Editing an antibody against ArsD

The target is ArsD, an arsenical resistance operon transcriptional repressor from Bacillota. The site is a largely helical patch with a few loop residues, mixing nonpolar side chains with polar and charged ones.

Target sequence: MKIMEIYDPAMCCSSGVCGPGVDPELIRVSAVVHNLQKKQFQVSRYNLTSQPDAFVAGPLVGQLLAEKGPQVLPLIIVDGQVVKESAYPSNDEFVQWTGLTEEELVAKPRIRLECFAGEHRSGF

Starting antibody Fv: VH: EVQLQQPGPVLVKPGASVRMSCKASGYTFTRYSINWVKQSHGKSLEWIGIIIPGYSYTKYNQKFKGKATLTVDTSSSTAYMELNSLTSEDSAVYYCTRGADRTPSGLAMDYWGQGTSVTVSS VL: DVVLTQTPLSLPVNIGDQASISCKSTKSLQVLPDLIFLDWYLQKPGQSPQLLIYLASRRYSGVPDRFSGSGSGTDFTLKISRVEAEDLGVYYCFQYLPGSTFGSGTKLEIK

Predicted starting complex, target first:
């Protein structure tokens, strides 16, 4: 089973969906990640602001962040290999790396309104 | 217990090459980086480069590009450094090191080999 | 390349003194307030270097609490609150930005 890790840039919350003017790409990525998790695909996201230690826990991510700076983020790793830097995966790339169909990946999750209000989980 | 075993002193002639080993034990070799560090005659430390086993990732200090070559053999948990075209300026102690584990930093060099002393002499 | 300048190069002390060692970088080592890519190492006479401080201020496991690291941006300090005989040796700062480098070293020695 493949393991996907997404190292997010500094954002106001863990998904980046946390205020007016939400980036549609972050909404798309959050929905895809949610659907992957429902299919019990192993995907993890780390936020540079709230989880800085995750970015230096292993040698590869820490080295890339030191070498290239925070603009290397978002950083996408599948089975320990960097597959994308400085951009989130497209839906086709998610299909390629996860083996799920696009329909499975983009199925609309039942997300409560509070997730799209752009506030802290604890701030609602 | 983490160990990085390096060979004892070597004497080599100018113009030759030397390949030194760093045998790792006591941890999962492919989850941590290996760095190489030069120290000339009890003087300052110089970082040579880093190799991350299990990835095709190697980075060299610009000063050592073309001089040093870093490789690994994951089946034996051993890192290697080859120095070519040796001169007296290459006479030094060479350390291999490992990145830290179990804490927030995998970049810091928490375990060091005892060093291999290389003497380039005619 | 990033240059690390350590001062002083030699620091004579008496046992029990406080010691302070400076490391100055030509380039900021700070990505975030708590991600600062600077380490401190001690090399005791006849030994391999050992890690003391990572990420500028975090003490490595087993390092006595008399050692502390501080600083941000380009200016960093290692302090020893009460020097003991086992603390003597050469202290190096180290940075990870492109062209990873050690500082020139500071020898802590008895007056």
């Amino acid at each position: 089973m493949k393991i996907m890790e997404i190292y997010d840039p500094a954002m106001c919350c863990s998904s980046g969906v946390c205020g007016p003017g939400v980036d549609p790409e972050l909404i798309r990525v959050s929905a895809v990640v949610h659907n992957l998790q429902k299919k019990q695909f192993q995907v993890s996201r780390y936020n540079l602001t709230s989880q800085p230690d995750a970015f230096v826990a292993g040698p590869l991510v820490g080295q890339l962040l030191a070498e290239k700076g925070p603009q290397v983020l978002p950083l996408i790793i599948v089975d320990g290999q960097v597959v994308k830097e400085s951009a989130y995966p497209s839906n086709d790339e998610f299909v390629q790396w996860t083996g799920l169909t696009e329909e499975e990946l983009v199925a609309k999750p039942r997300i409560r309104l509070e997730c799209f209000a752009g506030e802290h989980r604890s701030g609602f | 217990e983490v160990q990085l075993q390096q060979p004892g002193p070597v004497l080599v002639k100018p113009g030759a090459s030397v390949r030194m080993s760093c045998k790792a034990s006591g941890y999962t070799f492919t989850r941590y980086s290996i760095n190489w560090v030069k120290q000339s005659h009890g003087k300052s430390l110089e970082w040579i480069g880093i190799i991350i086993p299990g990835y095709s990732y190697t980075k060299y200090n610009q000063k050592f590009k073309g001089k040093a070559t870093l490789t690994v053999d994951t089946s034996s948990s051993t890192a290697y450094m080859e120095l070519n075209s040796l001169t007296s300026e290459d006479s030094a102690v060479y350390y291999c090191t490992r990145g830290a584990d179990r804490t927030p930093s995998g970049l810091a060099m928490d375990y060091w080999g005892q060093g291999t002393s290389v003497t380039v002499s005619s | 390349d990033v240059v690390l300048t350590q001062t002083p190069l030699s620091l004579p002390v008496n046992i029990g003194d406080q010691a302070s060692i400076s490391c100055k970088s030509t380039k900021s080592l700070q990505v975030l307030p708590d991600l600062i890519f600077l380490d401190w190492y001690l090399q005791k006479p006849g030994q391999s270097p050992q890690l003391l401080i990572y990420l500028a201020s975090r003490r490595y496991s087993g390092v006595p609490d008399r050692f502390s690291g501080s600083g941000s941006g380009t200016d960093f300090t290692l302090k020893i609150s009460r020097v003991e005989a086992e603390d003597l040796g050469v202290y190096y700062c180290f940075q990870y930005l492109p062209g990873s480098t050690f500082g020139s070293g500071t020898k802590l020695e008895i007056k």

The site runs mainly from P52 to Q71, with L48 and G80 nearby. Antibody residues carry H: for the heavy chain or L: for the light chain, while target residues have no prefix. Numbering is sequential along each chain and follows no antibody scheme. All structures and binding changes here are computed, not observed. Each step edits the incumbent, the best design so far, and is compared with it.

1. Do L:V31→I and L:G99→T make this a better or a worse binder? Prediction: neither; it stays comparable, and the incumbent remains. In CDR-L1, isoleucine rests against P70 as valine does, so its extra carbon finds no new partner. L:99, in CDR-L3, has no lasting target contact in either form.

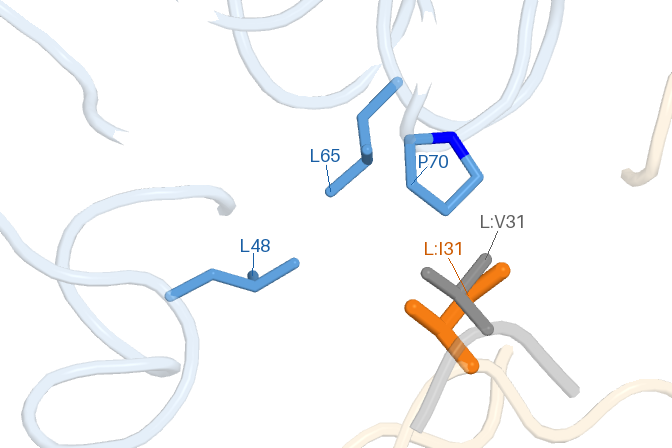
L:V31→I near L48, L65 and P70, with the old side chain gray, the new one orange and target residues blue. Here and below, any dashes link polar atoms that lie close in one sampled model; the text counts only contacts that most of the models share.

2. Is the variant with H:I50→N and L:P98→Y the better binder? Prediction: no, much worse. In the incumbent, H:I50 of CDR-H2 lies against Q63, and L:P98 of CDR-L3 against E67. The variant cannot be placed reliably, so its contacts are unknown. Losing nonpolar surface at H:50 or adding a large ring at L:98 could be responsible.

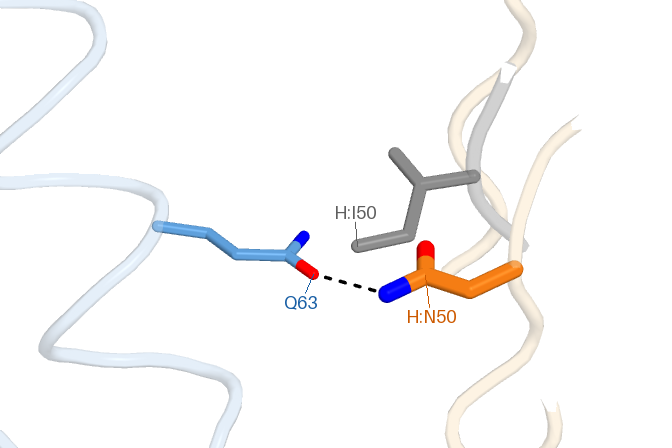
H:I50→N beside Q63.

3. Is the variant with H:Y57→W and L:Y96→T worse at binding than the incumbent? Prediction: yes, far worse. H:Y57 leans on Q63 and hydrogen-bonds to E67, while L:Y96 only grazes A66. No trustworthy binding geometry emerges. Tryptophan lacks tyrosine's hydroxyl and may miss E67, though shrinking L:96 could also unsettle CDR-L3.

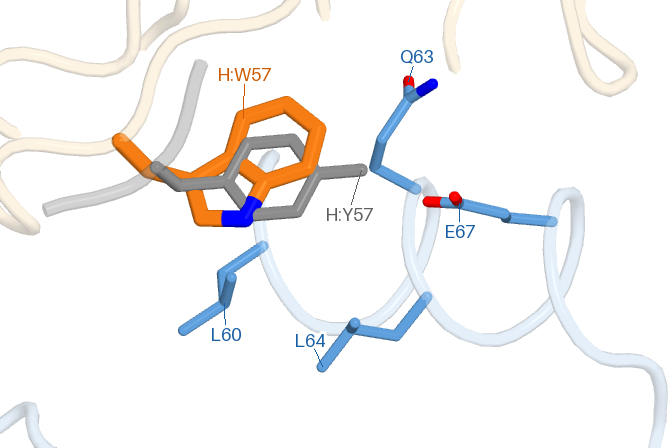
H:Y57→W with L60, Q63, L64 and E67.

4. Do L:L32→V and L:L55→Y improve the fit to the target? Prediction: no, binding is about unchanged, so neither is kept. Valine preserves the CDR-L1 contact with L48, and tyrosine in CDR-L2 turns a glancing touch on V56 into real packing. Elsewhere, H:Y55 leaves G80, L:V31 leaves P70, and H:G106 loses its backbone hydrogen bond to V56. Gain and losses may cancel.

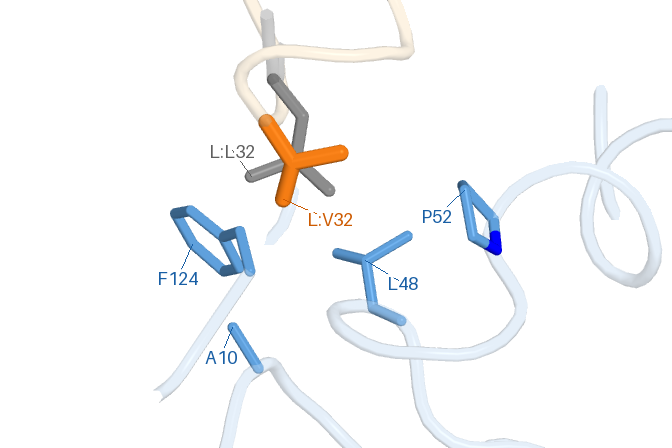
L:L32→V near L48 and P52.

5. Do H:Y57→Q, L:L35→F and L:P98→W enhance binding? Prediction: no, they greatly reduce it. The original residues cover Q63 and E67 and, through L:L35 of CDR-L1, P52 and V56. The variant's position on the target is uncertain. Removing one ring and adding two could disturb both sides of the site, but no single edit can be blamed.

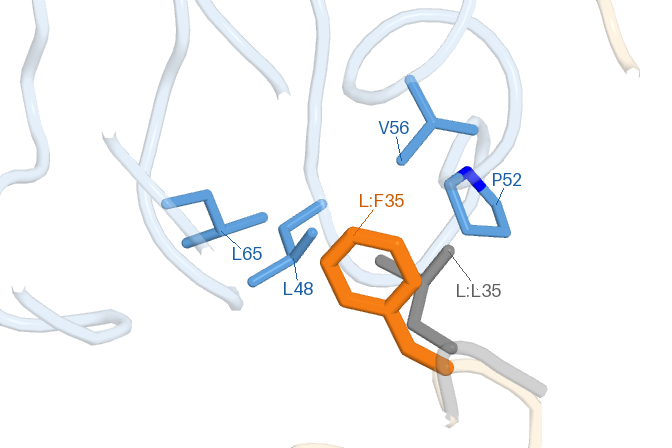
L:L35→F, laid onto the earlier design's pose, with L48, P52, V56 and L65.

6. Do H:I50→R and H:K59→Y yield a better or a worse binder? Prediction: a worse binder. H:K59 of CDR-H2 forms a salt bridge with E67, which neutral tyrosine cannot reproduce. Arginine puts a long, charged side chain where isoleucine meets Q63. Either could hurt, but with no dependable model of the complex, this remains inference.

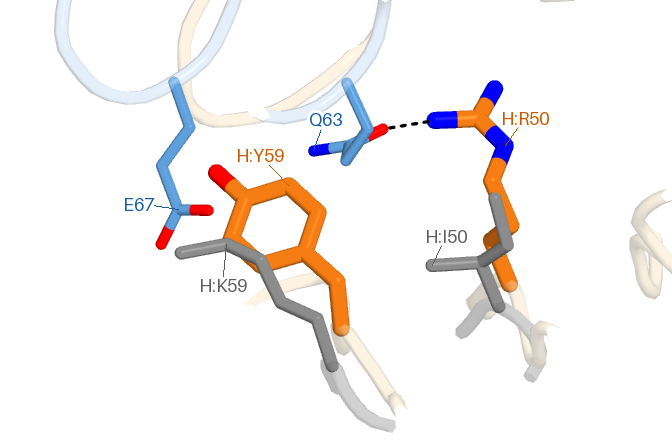
H:K59→Y and H:I50→R with Q63 and E67.

7. Is the variant with H:I52→H and L:Y96→M the better binder? Prediction: no, much worse. H:I52 of CDR-H2 sits on P59 and L60, a nonpolar surface that probably suits isoleucine better than a polar ring. Methionine meanwhile removes the aromatic ring near A66. The new contacts cannot be established.

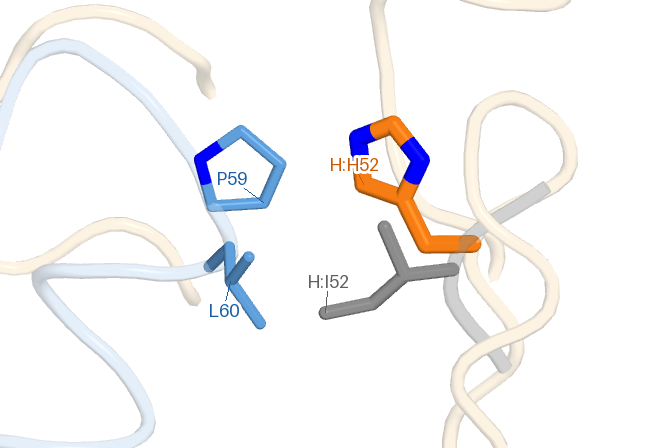
H:I52→H, laid onto the earlier design's pose, with P59 and L60.

8. Is the variant with H:R31→K, H:Y32→S and L:P98→K worse at binding than the incumbent? Prediction: no, it is far better, and becomes the incumbent with all three edits. Both CDR-H1 positions only brush P59, before and after. L:98 trades packing on E67 for a backbone hydrogen bond with A66, and H:Y57 gains contact with L60 and L64. Unlike proline, lysine has a backbone NH and more freedom to bend, which may help. Tyrosine and tryptophan offer that too, yet appear in losing variants, so side-chain shape or the accompanying edits probably matter as well.

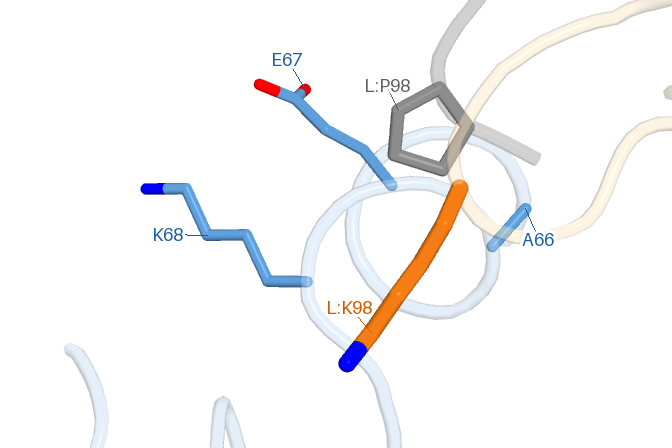
L:P98→K with A66, E67 and K68.

9. Do H:S33→L and H:L107→D improve the fit to the target? Prediction: no, binding worsens sharply. H:L107 of CDR-H3 lies against G62 and Q63, where a charged aspartate would probably be costly to bury. H:S33 of CDR-H1 just reaches P59, and leucine might crowd it. The variant settles into no convincing arrangement that could separate these explanations.

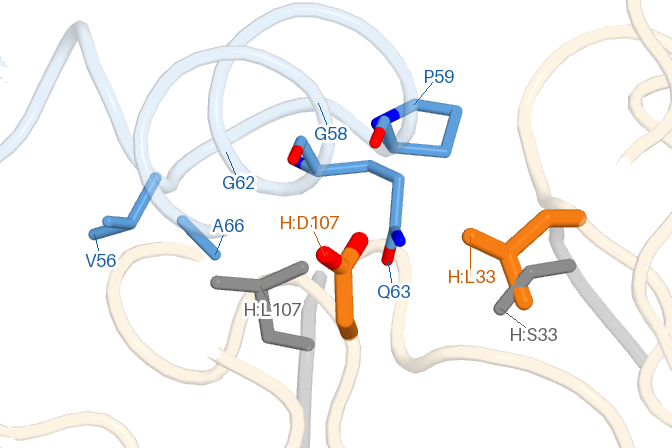
H:L107→D and H:S33→L with V56, P59, G62 and Q63.

10. Do H:L107→R and L:L35→I enhance binding? Prediction: no, they greatly reduce it. Isoleucine keeps the contacts with P52 and V56, while arginine exchanges packing on G62 and Q63 for a hydrogen bond to Q63. H:I50 loses Q63, H:Y57 loses L64, and the L:K98 bond to A66 disappears. Taken with step 9, this suggests that H:107 tolerates neither charge, though both edits have companions.

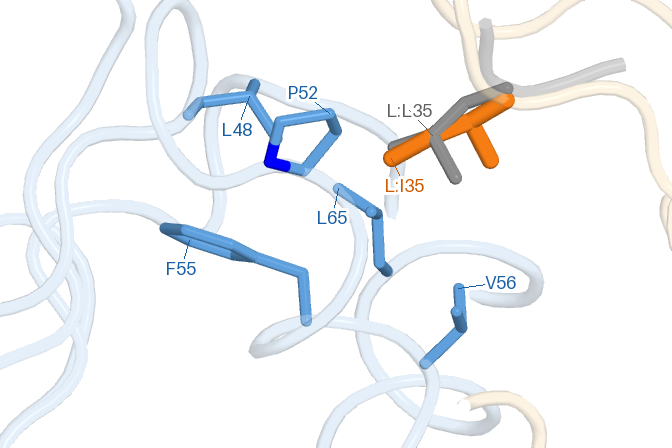
L:L35→I with L48, P52, F55, V56 and L65.

11. Do H:S105→W and L:F37→L make a better or a worse binder? Prediction: a much worse binder. L:F37 of CDR-L1 spans V56, L65 and A66, whereas leucine reaches only A66. In CDR-H3, tryptophan gives up serine's light touch on V56, and neighbouring H:G106 loses its backbone bond to that residue. Leaving V56 less well held plausibly explains the drop.

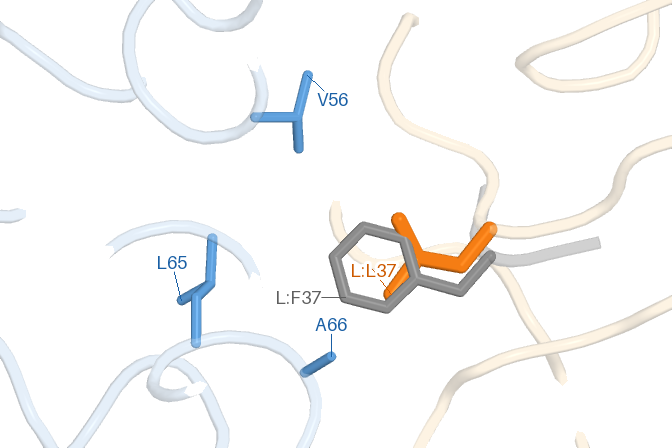
L:F37→L with V56, L65 and A66.

12. Is the variant with L:L35→Q and L:K98→A the better binder? Prediction: no, worse. Glutamine still touches V56 but swaps packing on P52 for a hydrogen bond to D53. Alanine retains the backbone bond to A66, so that bond does not require lysine. H:R102 even gains a backbone bond with A57. The added bonds apparently fail to offset the loss of nonpolar contact, of lysine's side chain, or of both.

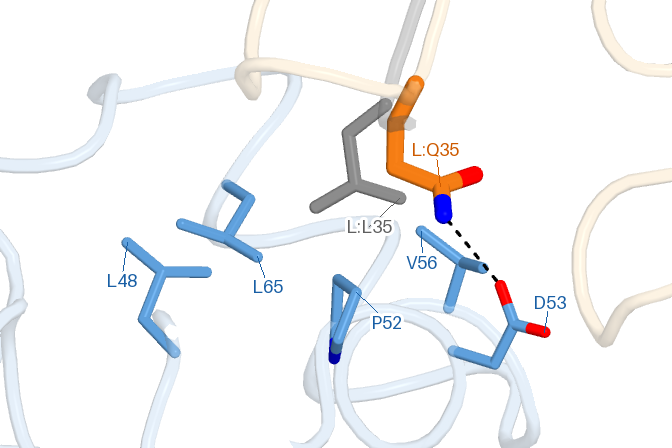
L:L35→Q with P52, D53 and V56.

13. Is the variant with L:F37→Y and L:Y96→H worse at binding than the incumbent? Prediction: yes, worse. Tyrosine at L:37 hydrogen-bonds to the G62 backbone and keeps A66, but loses V56 and L65. L:96 merely skims A66 either way. As in step 11, broad nonpolar coverage seems valuable here, probably more so than an extra hydrogen bond.

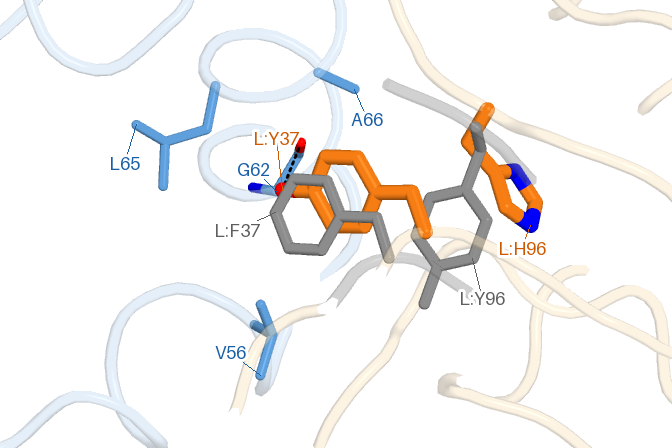
L:F37→Y and L:Y96→H with V56, G62, L65 and A66.

14. Do H:R102→M and L:L35→R improve the fit to the target? Prediction: no, binding worsens greatly. H:R102 of CDR-H3 has only marginal contact with A57, while L:L35 covers P52 and V56. Although acidic D53 is nearby, arginine may be too long and polar for that patch. The variant's placement is too uncertain to confirm this.

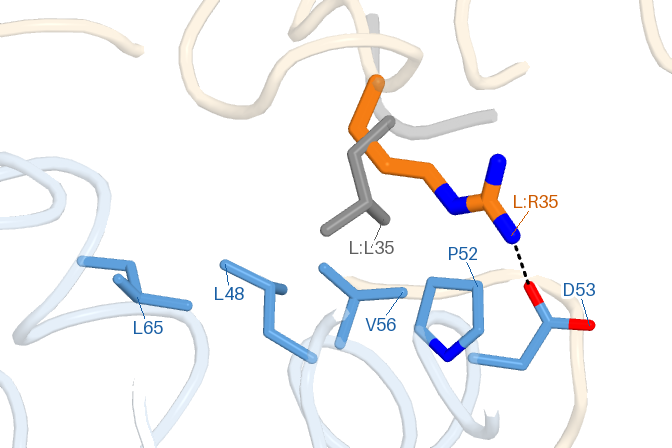
L:L35→R with P52, D53 and V56.

15. Do H:I52→T and L:L97→H enhance binding? Prediction: no, they greatly reduce it. The smaller threonine keeps P59 but loses L60. In CDR-L3, histidine replaces leucine's packing on A66 with a hydrogen bond to its backbone. Both edits give up nonpolar contact, a likely source of the loss.

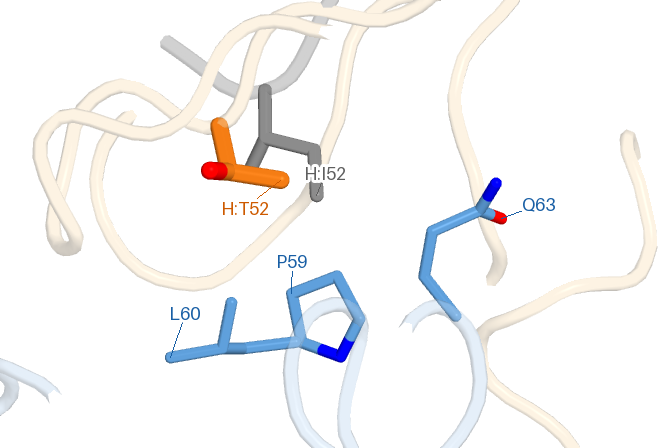
H:I52→T with P59, L60 and Q63.

16. Do H:S56→D and L:L32→T make a better or a worse binder? Prediction: a better binder, and both edits enter the incumbent. Threonine stays against L48, as leucine and the valine of step 4 do. H:56, in CDR-H2, has no lasting target contact before or after, and H:Y57 loses its contact with L64. The contacts do not explain this gain, and neither edit can be credited alone.

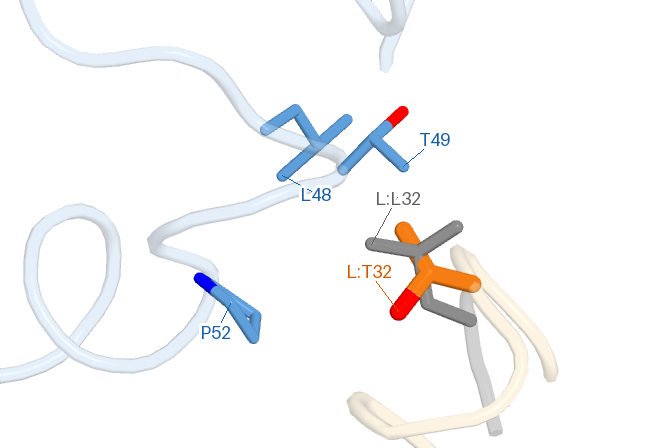
L:L32→T with L48, T49 and P52.

The best design overall comes from step 16. It carries H:R31→K, H:Y32→S, H:S56→D, L:L32→T and L:P98→K, has a confidently modelled interface, and is predicted to bind far better than the starting antibody.

Final sequence: VH: EVQLQQPGPVLVKPGASVRMSCKASGYTFTKSSINWVKQSHGKSLEWIGIIIPGYDYTKYNQKFKGKATLTVDTSSSTAYMELNSLTSEDSAVYYCTRGADRTPSGLAMDYWGQGTSVTVSS VL: DVVLTQTPLSLPVNIGDQASISCKSTKSLQVTPDLIFLDWYLQKPGQSPQLLIYLASRRYSGVPDRFSGSGSGTDFTLKISRVEAEDLGVYYCFQYLKGSTFGSGTKLEIK

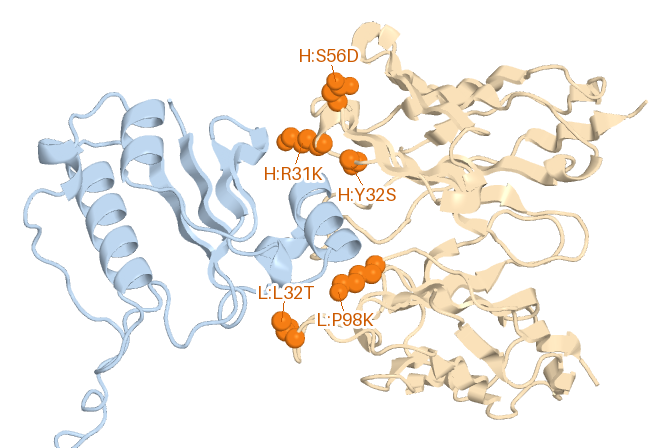
The whole final complex, with the target pale blue, the binder pale orange and side chains that differ from the start as orange spheres.

What does this target want from a binder? The predictions favor a nonpolar core: phenylalanine at L:37 across V56, L65 and A66, and leucines at L:35 on P52 and V56, at L:97 on A66, and at H:107 on V56, G62 and Q63. Isoleucines at H:50 and H:52 cover Q63, P59 and L60.

Around that core, the favored design holds E67 with H:Y57 and H:K59, pairs L:R58 with D53, and makes backbone hydrogen bonds from H:G106 to V56 and from L:K98 to A66. The edge positions L:31 and L:32 tolerate modest changes.

The predictions argue against charging core positions, trading their packing for a lone hydrogen bond, placing large rings at L:98 or H:105, and replacing L:Y96 despite its slight contact. Because every step combines edits, these preferences are inferred from patterns and are not established for any single position.